# A nanobody against an Alteromonas winged helix-turn-helix protein

## The starting interface

The starting design is a nanobody whose binding loops (CDRs) and framework lie against the strands of a winged helix-turn-helix domain-containing protein from an unclassified Alteromonas. The structures and binding effects described here all come from computation, and nothing has been measured.

Target: MNKRTLPRQEQSTPHSIASSTLRDRQKIVEQLRKTKTNTIYFREKLGLISPAPRIKELRERGFVIATTPINARSQDGRLHRNVAEYCLISEPTTSSGECSKG

Starting nanobody: QVQLQESGGGLVQPGGSLRLSCAASGDISKFLLMGWYRQSPGKQRELVATITSGGNLYHVYSVKGRFTISRENAKNAWYLQMNSLKPEDTGVYYCHAEDKNGDSSWGQGTQVTVSS

Backbone model:
Amino acid sequence: MNKRTLPRQEQSTPHSIASSTLRDRQKIVEQLRKTKTNTIYFREKLGLISPAPRIKELRERGFVIATTPINARSQDGRLHRNVAEYCLISEPTTSSGECSKG
Amino acid sequence: QVQLQESGGGLVQPGGSLRLSCAASGDISKFLLMGWYRQSPGKQRELVATITSGGNLYHVYSVKGRFTISRENAKNAWYLQMNSLKPEDTGVYYCHAEDKNGDSSWGQGTQVTVSS
């Protein structure tokens, strides 16, 4: 068994959560700048377990995000109804709001 | 509950124009987004244009330069001016409103048919 000295794994839970949610919000914004994106894609392709709370946090921070209910398939082929699809309309630091850029 | 009612749809030739109106049954000040979606045969409903409560306009690429969204807050209404209509613009157009939490209100839809 390989034993190696690891850095201390003790992370403050409040600090770790805040850092993680910041990164998740950044990932969402980066993705929505490219194209409208649904929650299944966020979970399965981007590893974002809880996209909806992060969208709520973005809205609180001045991001204007449209929500459209769509039907979408997960990777296993199952059809899911009323899946939230998000479109970035505007950002708090810019006046442009484009749902998708090719 | 605010109710939305569309009007102004119809049959028009390619290159023609239509103006859609959305009337809300009550105060629209709670809405962050007021806009229009469309659903073409065999496709899912898609955003066409929306206007924010702050007055920023958003149009999807396929309608930029041809469609213009506007609103009249005093009348609790918003509009979609559709010029240079193409057969691919055919579909059911829904007015739509969304509050700051992402909760939506929808109209019943108005048919737009672009055909010679």
């Amino acid at each position: 068994m390989n034993k190696r000295t690891l850095p201390r794994q003790e992370q403050s839970t409040p600090h770790s959560i805040a850092s993680s949610t910041l990164r998740d919000r950044q990932k969402i914004v980066e993705q929505l700048r490219k194209t409208k994106t649904n929650t299944i894609y966020f979970r399965e392709k981007l590893g974002l377990i809880s996209p909806a709370p992060r969208i709520k946090e973005l809205r609180e921070r001045g991001f204007v995000i449209a929500t459209t209910p769509i039907n979408a398939r997960s990777q296993d082929g199952r059809l899911h109804r009323n899946v939230a699809e998000y479109c970035l309309i505007s950002e708090p630091t810019t006046s442009s709001g484009e749902c998708s850029k090719g | 509950q605010v109710q939305l009612q569309e009007s102004g749809g119809g049959l028009v030739q390619p290159g023609g124009s239509l103006r859609l109106s959305c009337a809300a049954s009550g105060d629209i000040s709670k809405f962050l987004l007021m806009g229009w979606y469309r659903q073409s045969p065999g496709k899912q409903r898609e955003l066409v244009a929306t206007i924010t409560s702050g007055g920023n306009l958003y149009h999807v690429y396929s309608v930029k330069g041809r469609f213009t969204i506007s609103r009249e807050n005093a009348k609790n209404a918003w509009y979609l001016q559709m010029n240079s209509l193409k057969p691919e613009d055919t579909g059911v157009y829904y007015c739509h409103a969304e509050d700051k939490n992402g909760d939506s209100s929808w109209g019943q839809g108005t048919q737009v048919t672009v055909s010679s």

Residues are numbered sequentially along each chain, without an antibody numbering scheme.

In CDR1, Leu32 rests on target Val64, and Leu33 on target Val64, Ala66 and Ile89. In CDR2, Thr50 and Tyr58 also meet target Ile89. The binder's Glu98, in CDR3, forms a salt bridge with target Arg59. From the framework, Tyr37, Gln44 and Trp106 line target Thr68 to Asn71, while Lys64 pairs with the target's own Glu98.

Each mutation is made in the binder, and each variant is compared with the baseline, the best design so far.

## Across the CDRs

What happens with arginine in place of Leu33, aspartate in place of Tyr58 and tyrosine in place of Ser104?

Result: A large predicted loss, with no reliable binding pose. Leu33 and Tyr58 both cover target Ile89 in the baseline, so charges there plausibly suit the greasy surface poorly, though the mutations cannot be judged separately.

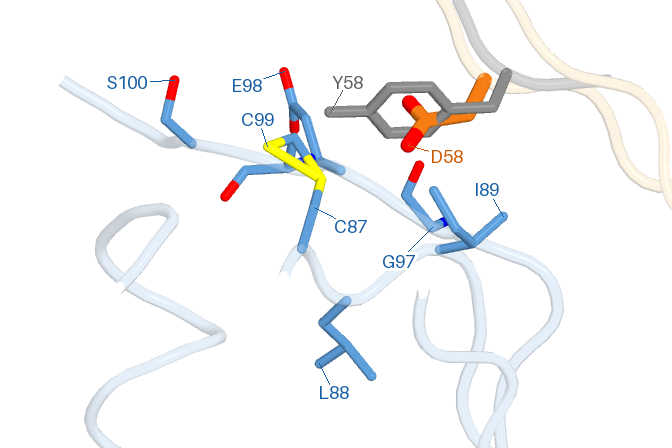
Aspartate in place of Tyr58, overlaid on the earlier pose near target Cys87 and Ile89, with the old side chain gray, the new one orange and target residues blue. The close-ups each come from a single predicted structure, whose polar contacts are dashed; the description keeps to bonds found in a majority of the models.

How does CDR1 fare with glutamine in place of Leu32, phenylalanine in place of Leu33 and glutamine in place of Met34?

Result: The set is predicted to be very harmful, and the complex becomes uncertain. Both leucines normally lean on target Val64. Met34 has no stable target contact, although replacing it could disturb the loop's support.

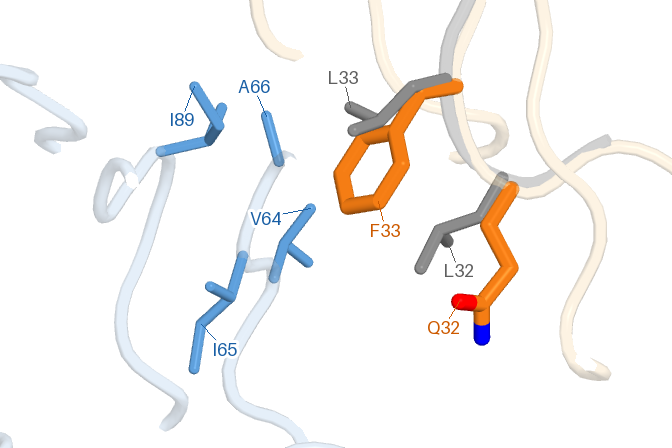
Gln32 and Phe33 superimposed on the earlier pose, beside target Val64, Ala66 and Ile89.

In CDR3, what about glutamate in place of Asn101, serine in place of Gly102 and threonine in place of Ser104?

Result: Predicted affinity is much lower, and no convincing pose emerges. The original residues only graze target Arg59 or Thr67, so contacts explain little. Losing glycine's flexibility may alter the loop.

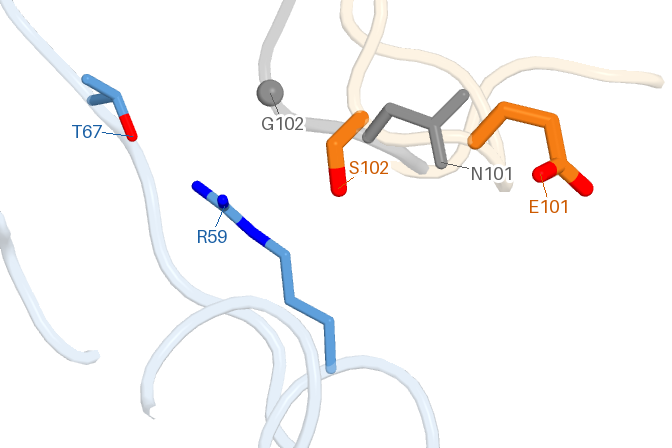
Glu101 and Ser102 with target Arg59 and Thr67.

What does asparagine in place of Tyr58 do?

Result: It is predicted to be severely damaging. Tyrosine lies against target Cys87, Ile89 and Gly97 to Cys99, and hydrogen-bonds to the Cys99 backbone. The smaller, polar asparagine hardly reaches this surface, and binder Thr50 also loses its contact with Ile89.

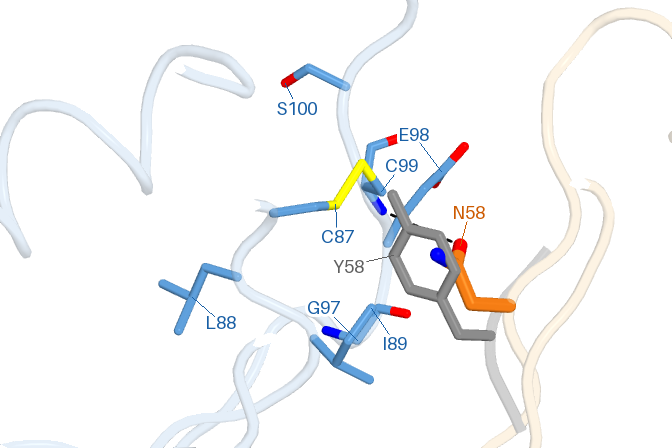
Asparagine in place of Tyr58, near target Cys87, Ile89 and Gly97 to Cys99.

What follows from aspartate in place of Thr50, leucine in place of Asn56 and threonine in place of Ser104?

Result: The predicted loss is large, and the binder cannot be placed with confidence. Thr50 normally touches target Ile89, whereas the other two are peripheral. A carboxylate beside that hydrocarbon is a possible cause, but is not tested alone.

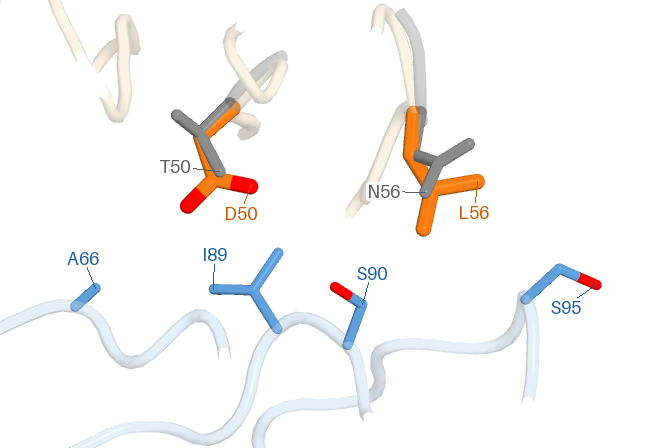
Asp50 and Leu56 overlaid on the earlier pose, with target Ala66, Ile89 and Ser90.

And isoleucine in place of Leu33, with proline in place of Gly102 and threonine in place of Ser104?

Result: Together they are predicted to be highly damaging, leaving the pose unresolved. Isoleucine branches closer to the backbone than leucine and may fit target Val64, Ala66 and Ile89 less well. Proline could also constrain CDR3.

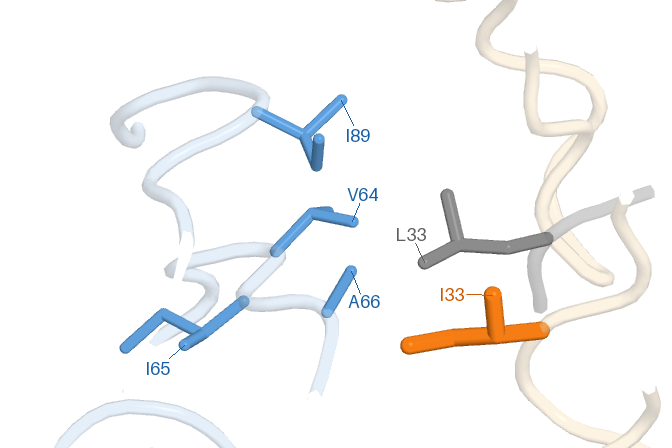
Isoleucine in place of Leu33, by target Val64, Ala66 and Ile89.

How does arginine in place of Tyr58 compare?

Result: Predicted affinity falls sharply. Arginine hydrogen-bonds to the backbone of target Ile89 but loses tyrosine's packing. The new bond apparently cannot replace a broad aromatic face.

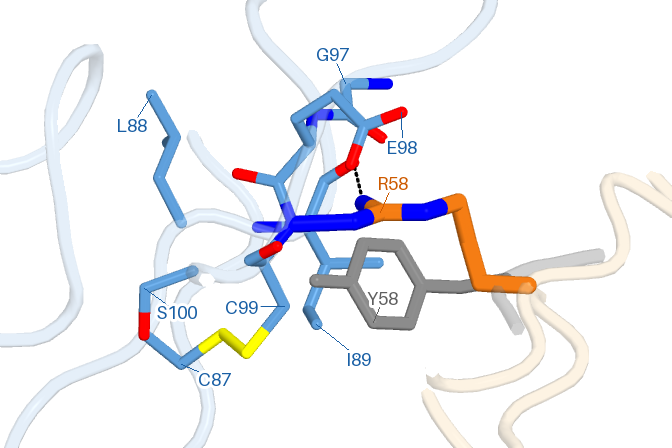
Arginine in place of Tyr58, near target Cys87, Ile89 and Cys99.

## CDR3 and CDR1 along the strands

What is the effect of glutamine in place of the binder's Glu98?

Result: A predicted gain, and this variant becomes the baseline. Glutamate pairs with target Arg59, touches Ala66 and hydrogen-bonds to the Thr67 backbone. Glutamine gives up the salt bridge but bonds to the backbone of Ile65 as well as Thr67. Its amide both donates and accepts hydrogen bonds, which probably suits an exposed strand edge.

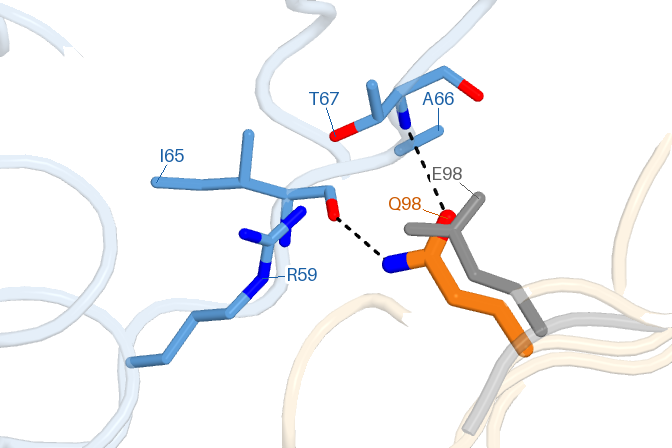
Glutamine in place of Glu98, with target Arg59, Ile65, Ala66 and Thr67.

What changes with glycine in place of Ser104?

Result: The mutation is predicted to be tolerated, with no real gain, so the baseline keeps serine. Its faint contact with target Thr67 disappears and seems to matter little.

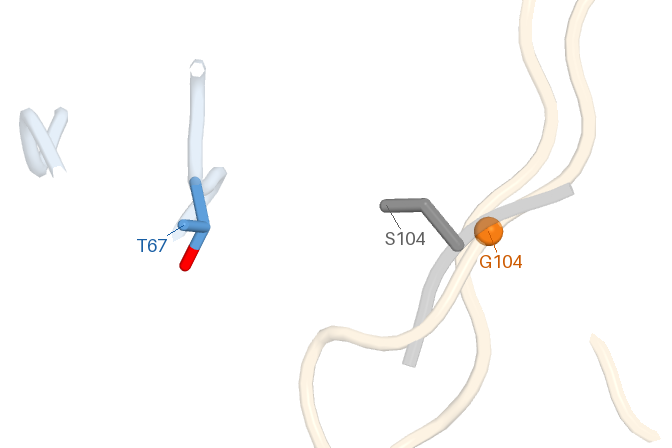
Glycine in place of Ser104, near target Thr67.

What about tyrosine in place of Leu32, alanine in place of Leu33 and aspartate in place of Ser104?

Result: This is predicted to be strongly harmful, and no dependable pose is found. Alanine is probably too short to cover target Val64, Ala66 and Ile89, though the other mutations may contribute.

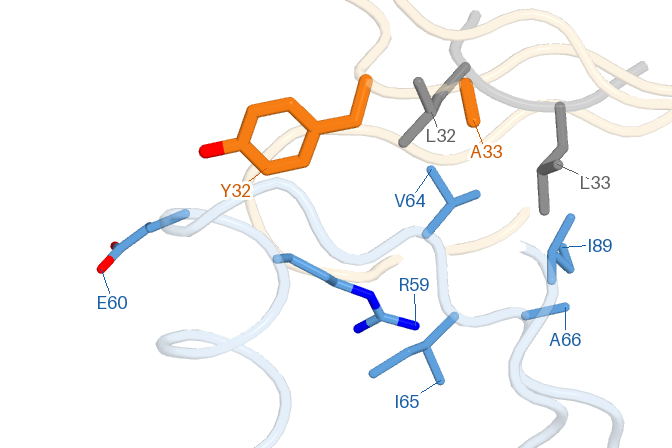
Tyr32 and Ala33 near target Val64, Ala66 and Ile89.

Does arginine in place of Lys30 make a difference?

Result: It is predicted to be harmless but no better, and is not kept. Neither positively charged side chain makes lasting contact with the target.

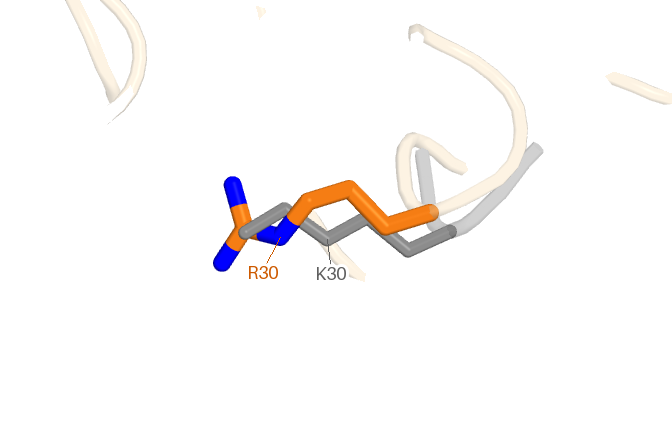
Arginine in place of Lys30, with no target residue close enough to draw.

What does valine in place of Leu33 do?

Result: This single mutation brings a large predicted loss, and the pose is no longer trustworthy. Valine is hydrophobic too, but shorter and branched near the backbone. Spanning target Val64, Ala66 and Ile89 seems to require leucine's shape.

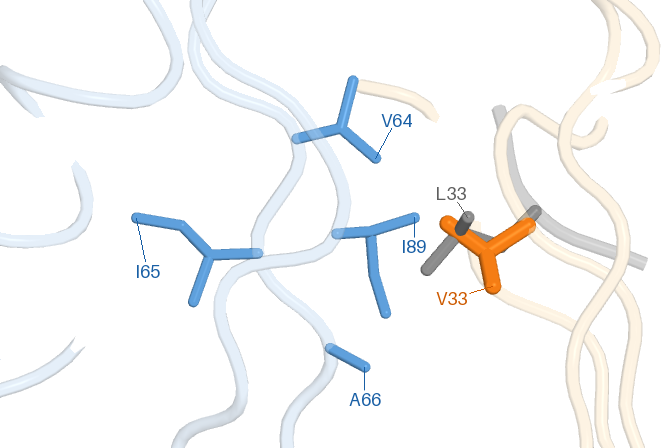
Valine in place of Leu33, by target Val64, Ala66 and Ile89.

What comes of glutamine in place of Leu32, leucine in place of Asn56 and arginine in place of Lys100?

Result: The combination is predicted to be advantageous, and all three enter the baseline. Gln32 still rests on target Val64. Leu56 brushes target Ile89 in addition to Ser90, and Arg100, like the lysine, just grazes target Arg59. These small shifts do not explain the gain or single out one mutation.

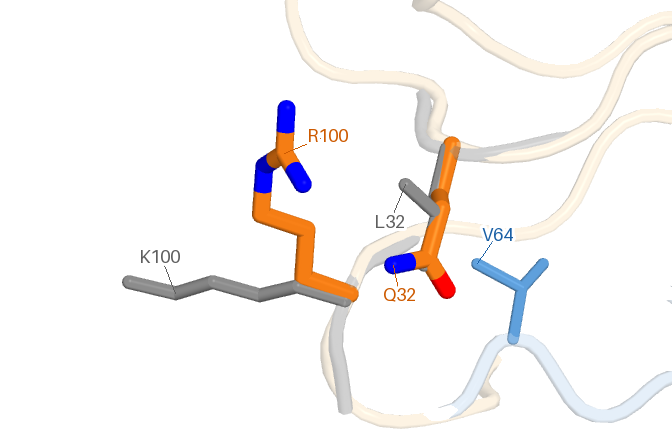
Gln32 and Arg100, with target Val64.

How does the design respond to serine in place of Leu56, arginine in place of Gln98 and serine in place of Asn101?

Result: Predicted affinity is far lower, with no credible pose. Gln98 normally bonds to the target strand, while the other two barely engage. A long cation near target Arg59 may be unfavorable, but that effect is not isolated.

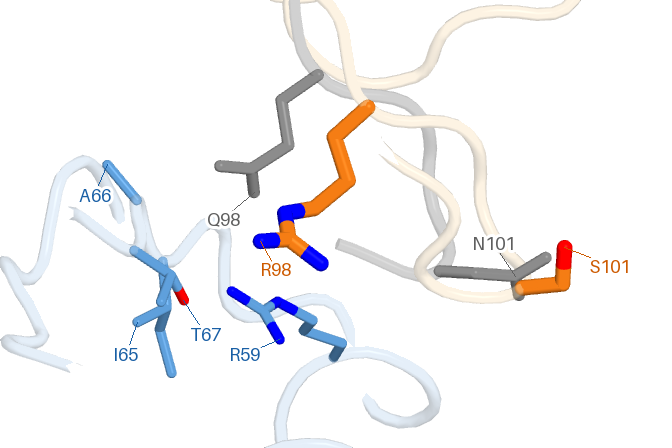
Arg98 and Ser101 near target Arg59, Ile65 and Thr67.

And aspartate in place of Gln98, on its own?

Result: It is predicted to be very damaging. Aspartate restores the salt bridge to target Arg59 but loses the backbone bonds to Ile65 and Thr67 and the packing on Ala66. Binder Tyr37 gains a bond to the Thr67 backbone and Trp106 meets target Pro69, while Leu33 leaves target Val64 and Thr50 leaves Ile89. The shorter acid seems to shift the whole fit, without the charge pair making up for it.

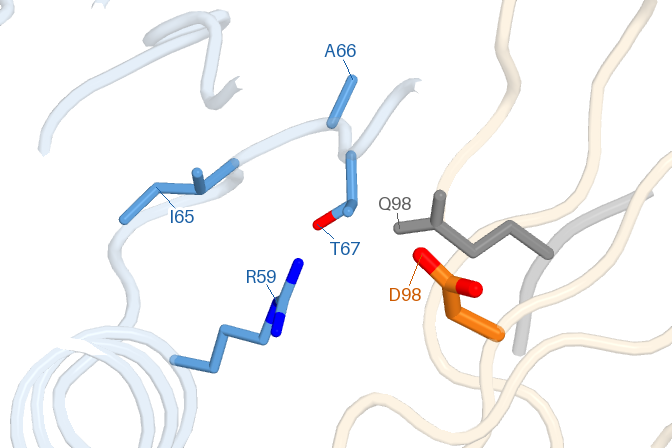
Aspartate in place of Gln98, with target Arg59, Ile65 and Thr67.

## Around target Ile89

What happens with isoleucine in place of Leu33, arginine in place of Thr50 and valine in place of Gly102?

Result: A large predicted loss, with the binder's placement in doubt. Two residues that meet target Ile89 change at once, one in shape and one in size and charge. Either could be responsible, as could the lost glycine.

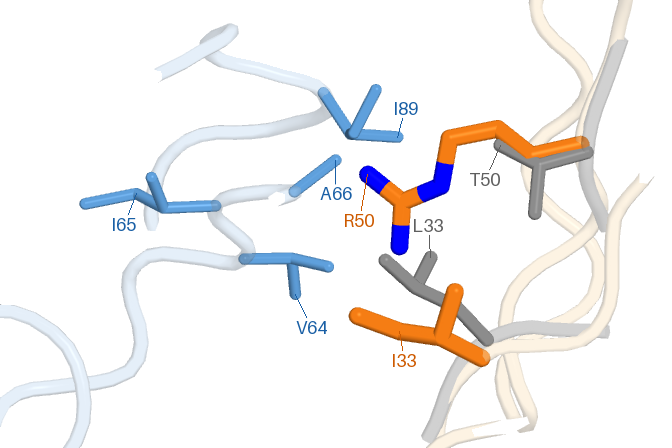
Ile33 and Arg50 superimposed on the earlier pose, near target Val64, Ala66 and Ile89.

What does aspartate in place of Tyr58 do by itself?

Result: It is predicted to be harmful. In this baseline, tyrosine covers target Cys87 and Ile89, whereas aspartate only skims Ile89. As with asparagine and arginine, the missing ring is the likely cost.

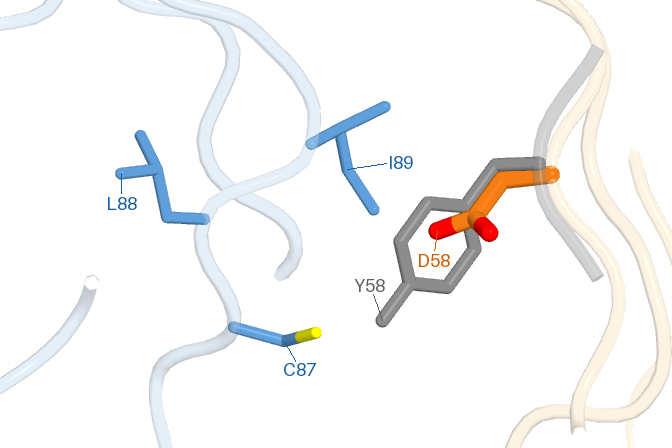
Aspartate in place of Tyr58, beside target Cys87 and Ile89.

How about isoleucine in place of Leu56?

Result: Predicted affinity is about the same, and leucine stays. Isoleucine keeps a light touch on target Ser90 and loses the one on Ile89, suggesting that exact shape matters little at this rim.

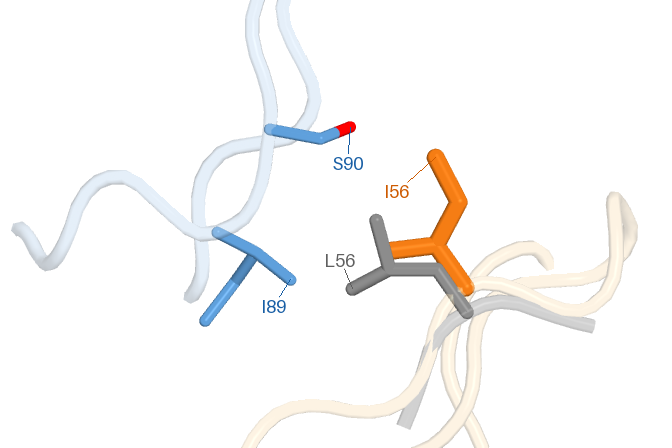
Isoleucine in place of Leu56, near target Ile89 and Ser90.

What is the effect of phenylalanine in place of Leu33?

Result: The predicted loss is large. The ring still lies on target Val64 and Ala66 but misses Ile89. Binder Thr50 also loses Ile89, and Tyr58 loses target Cys87, so the extra bulk may push CDR2 away.

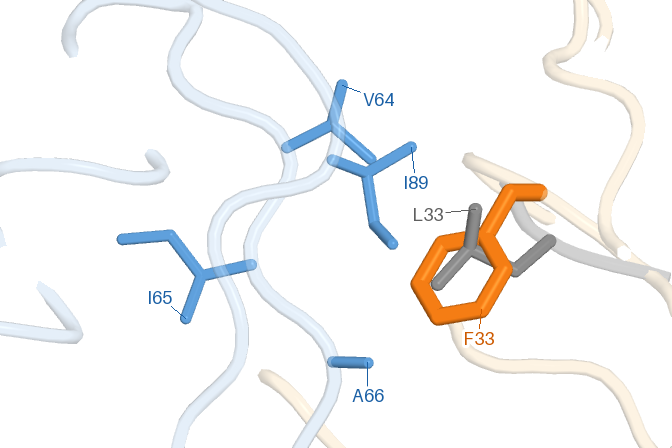
Phenylalanine in place of Leu33, with target Val64, Ala66 and Ile89.

## What this target wants

The best design carries Gln32, Leu56, Gln98 and Arg100. Its modelled interface is confident, and its predicted binding is far better than the starting design's.

Final nanobody: QVQLQESGGGLVQPGGSLRLSCAASGDISKFQLMGWYRQSPGKQRELVATITSGGLLYHVYSVKGRFTISRENAKNAWYLQMNSLKPEDTGVYYCHAQDRNGDSSWGQGTQVTVSS

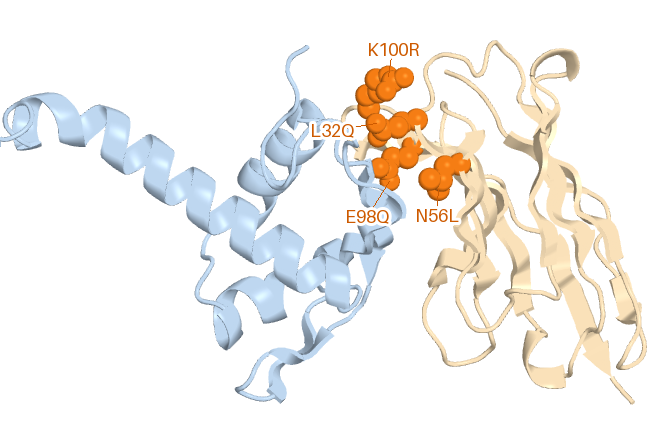
The whole final complex, with the target pale blue, the binder pale orange and side chains that differ from the start as orange spheres.

The predictions favor close-fitting cover of target Val64, Ala66, Cys87 and Ile89. That means leucine at binder position 33, where both valine and phenylalanine fall well short, and tyrosine at 58, probably for its aromatic face. Thr50 completes this patch, though it is never changed alone.

At binder position 98, they favor glutamine, a neutral amide long enough to bond with the backbone of target Ile65 and Thr67, over an acid paired with Arg59. Framework Tyr37 and Gln44 hold target Thr68, Ile70 and Asn71, with no alternatives tested. Position 32 accepts glutamine against Val64, and positions 30, 56 and 104 allow at least modest changes.

The predictions argue against resizing Leu33, putting small polar or charged residues at 58, and trading hydrogen bonds with the target's strand for a salt bridge.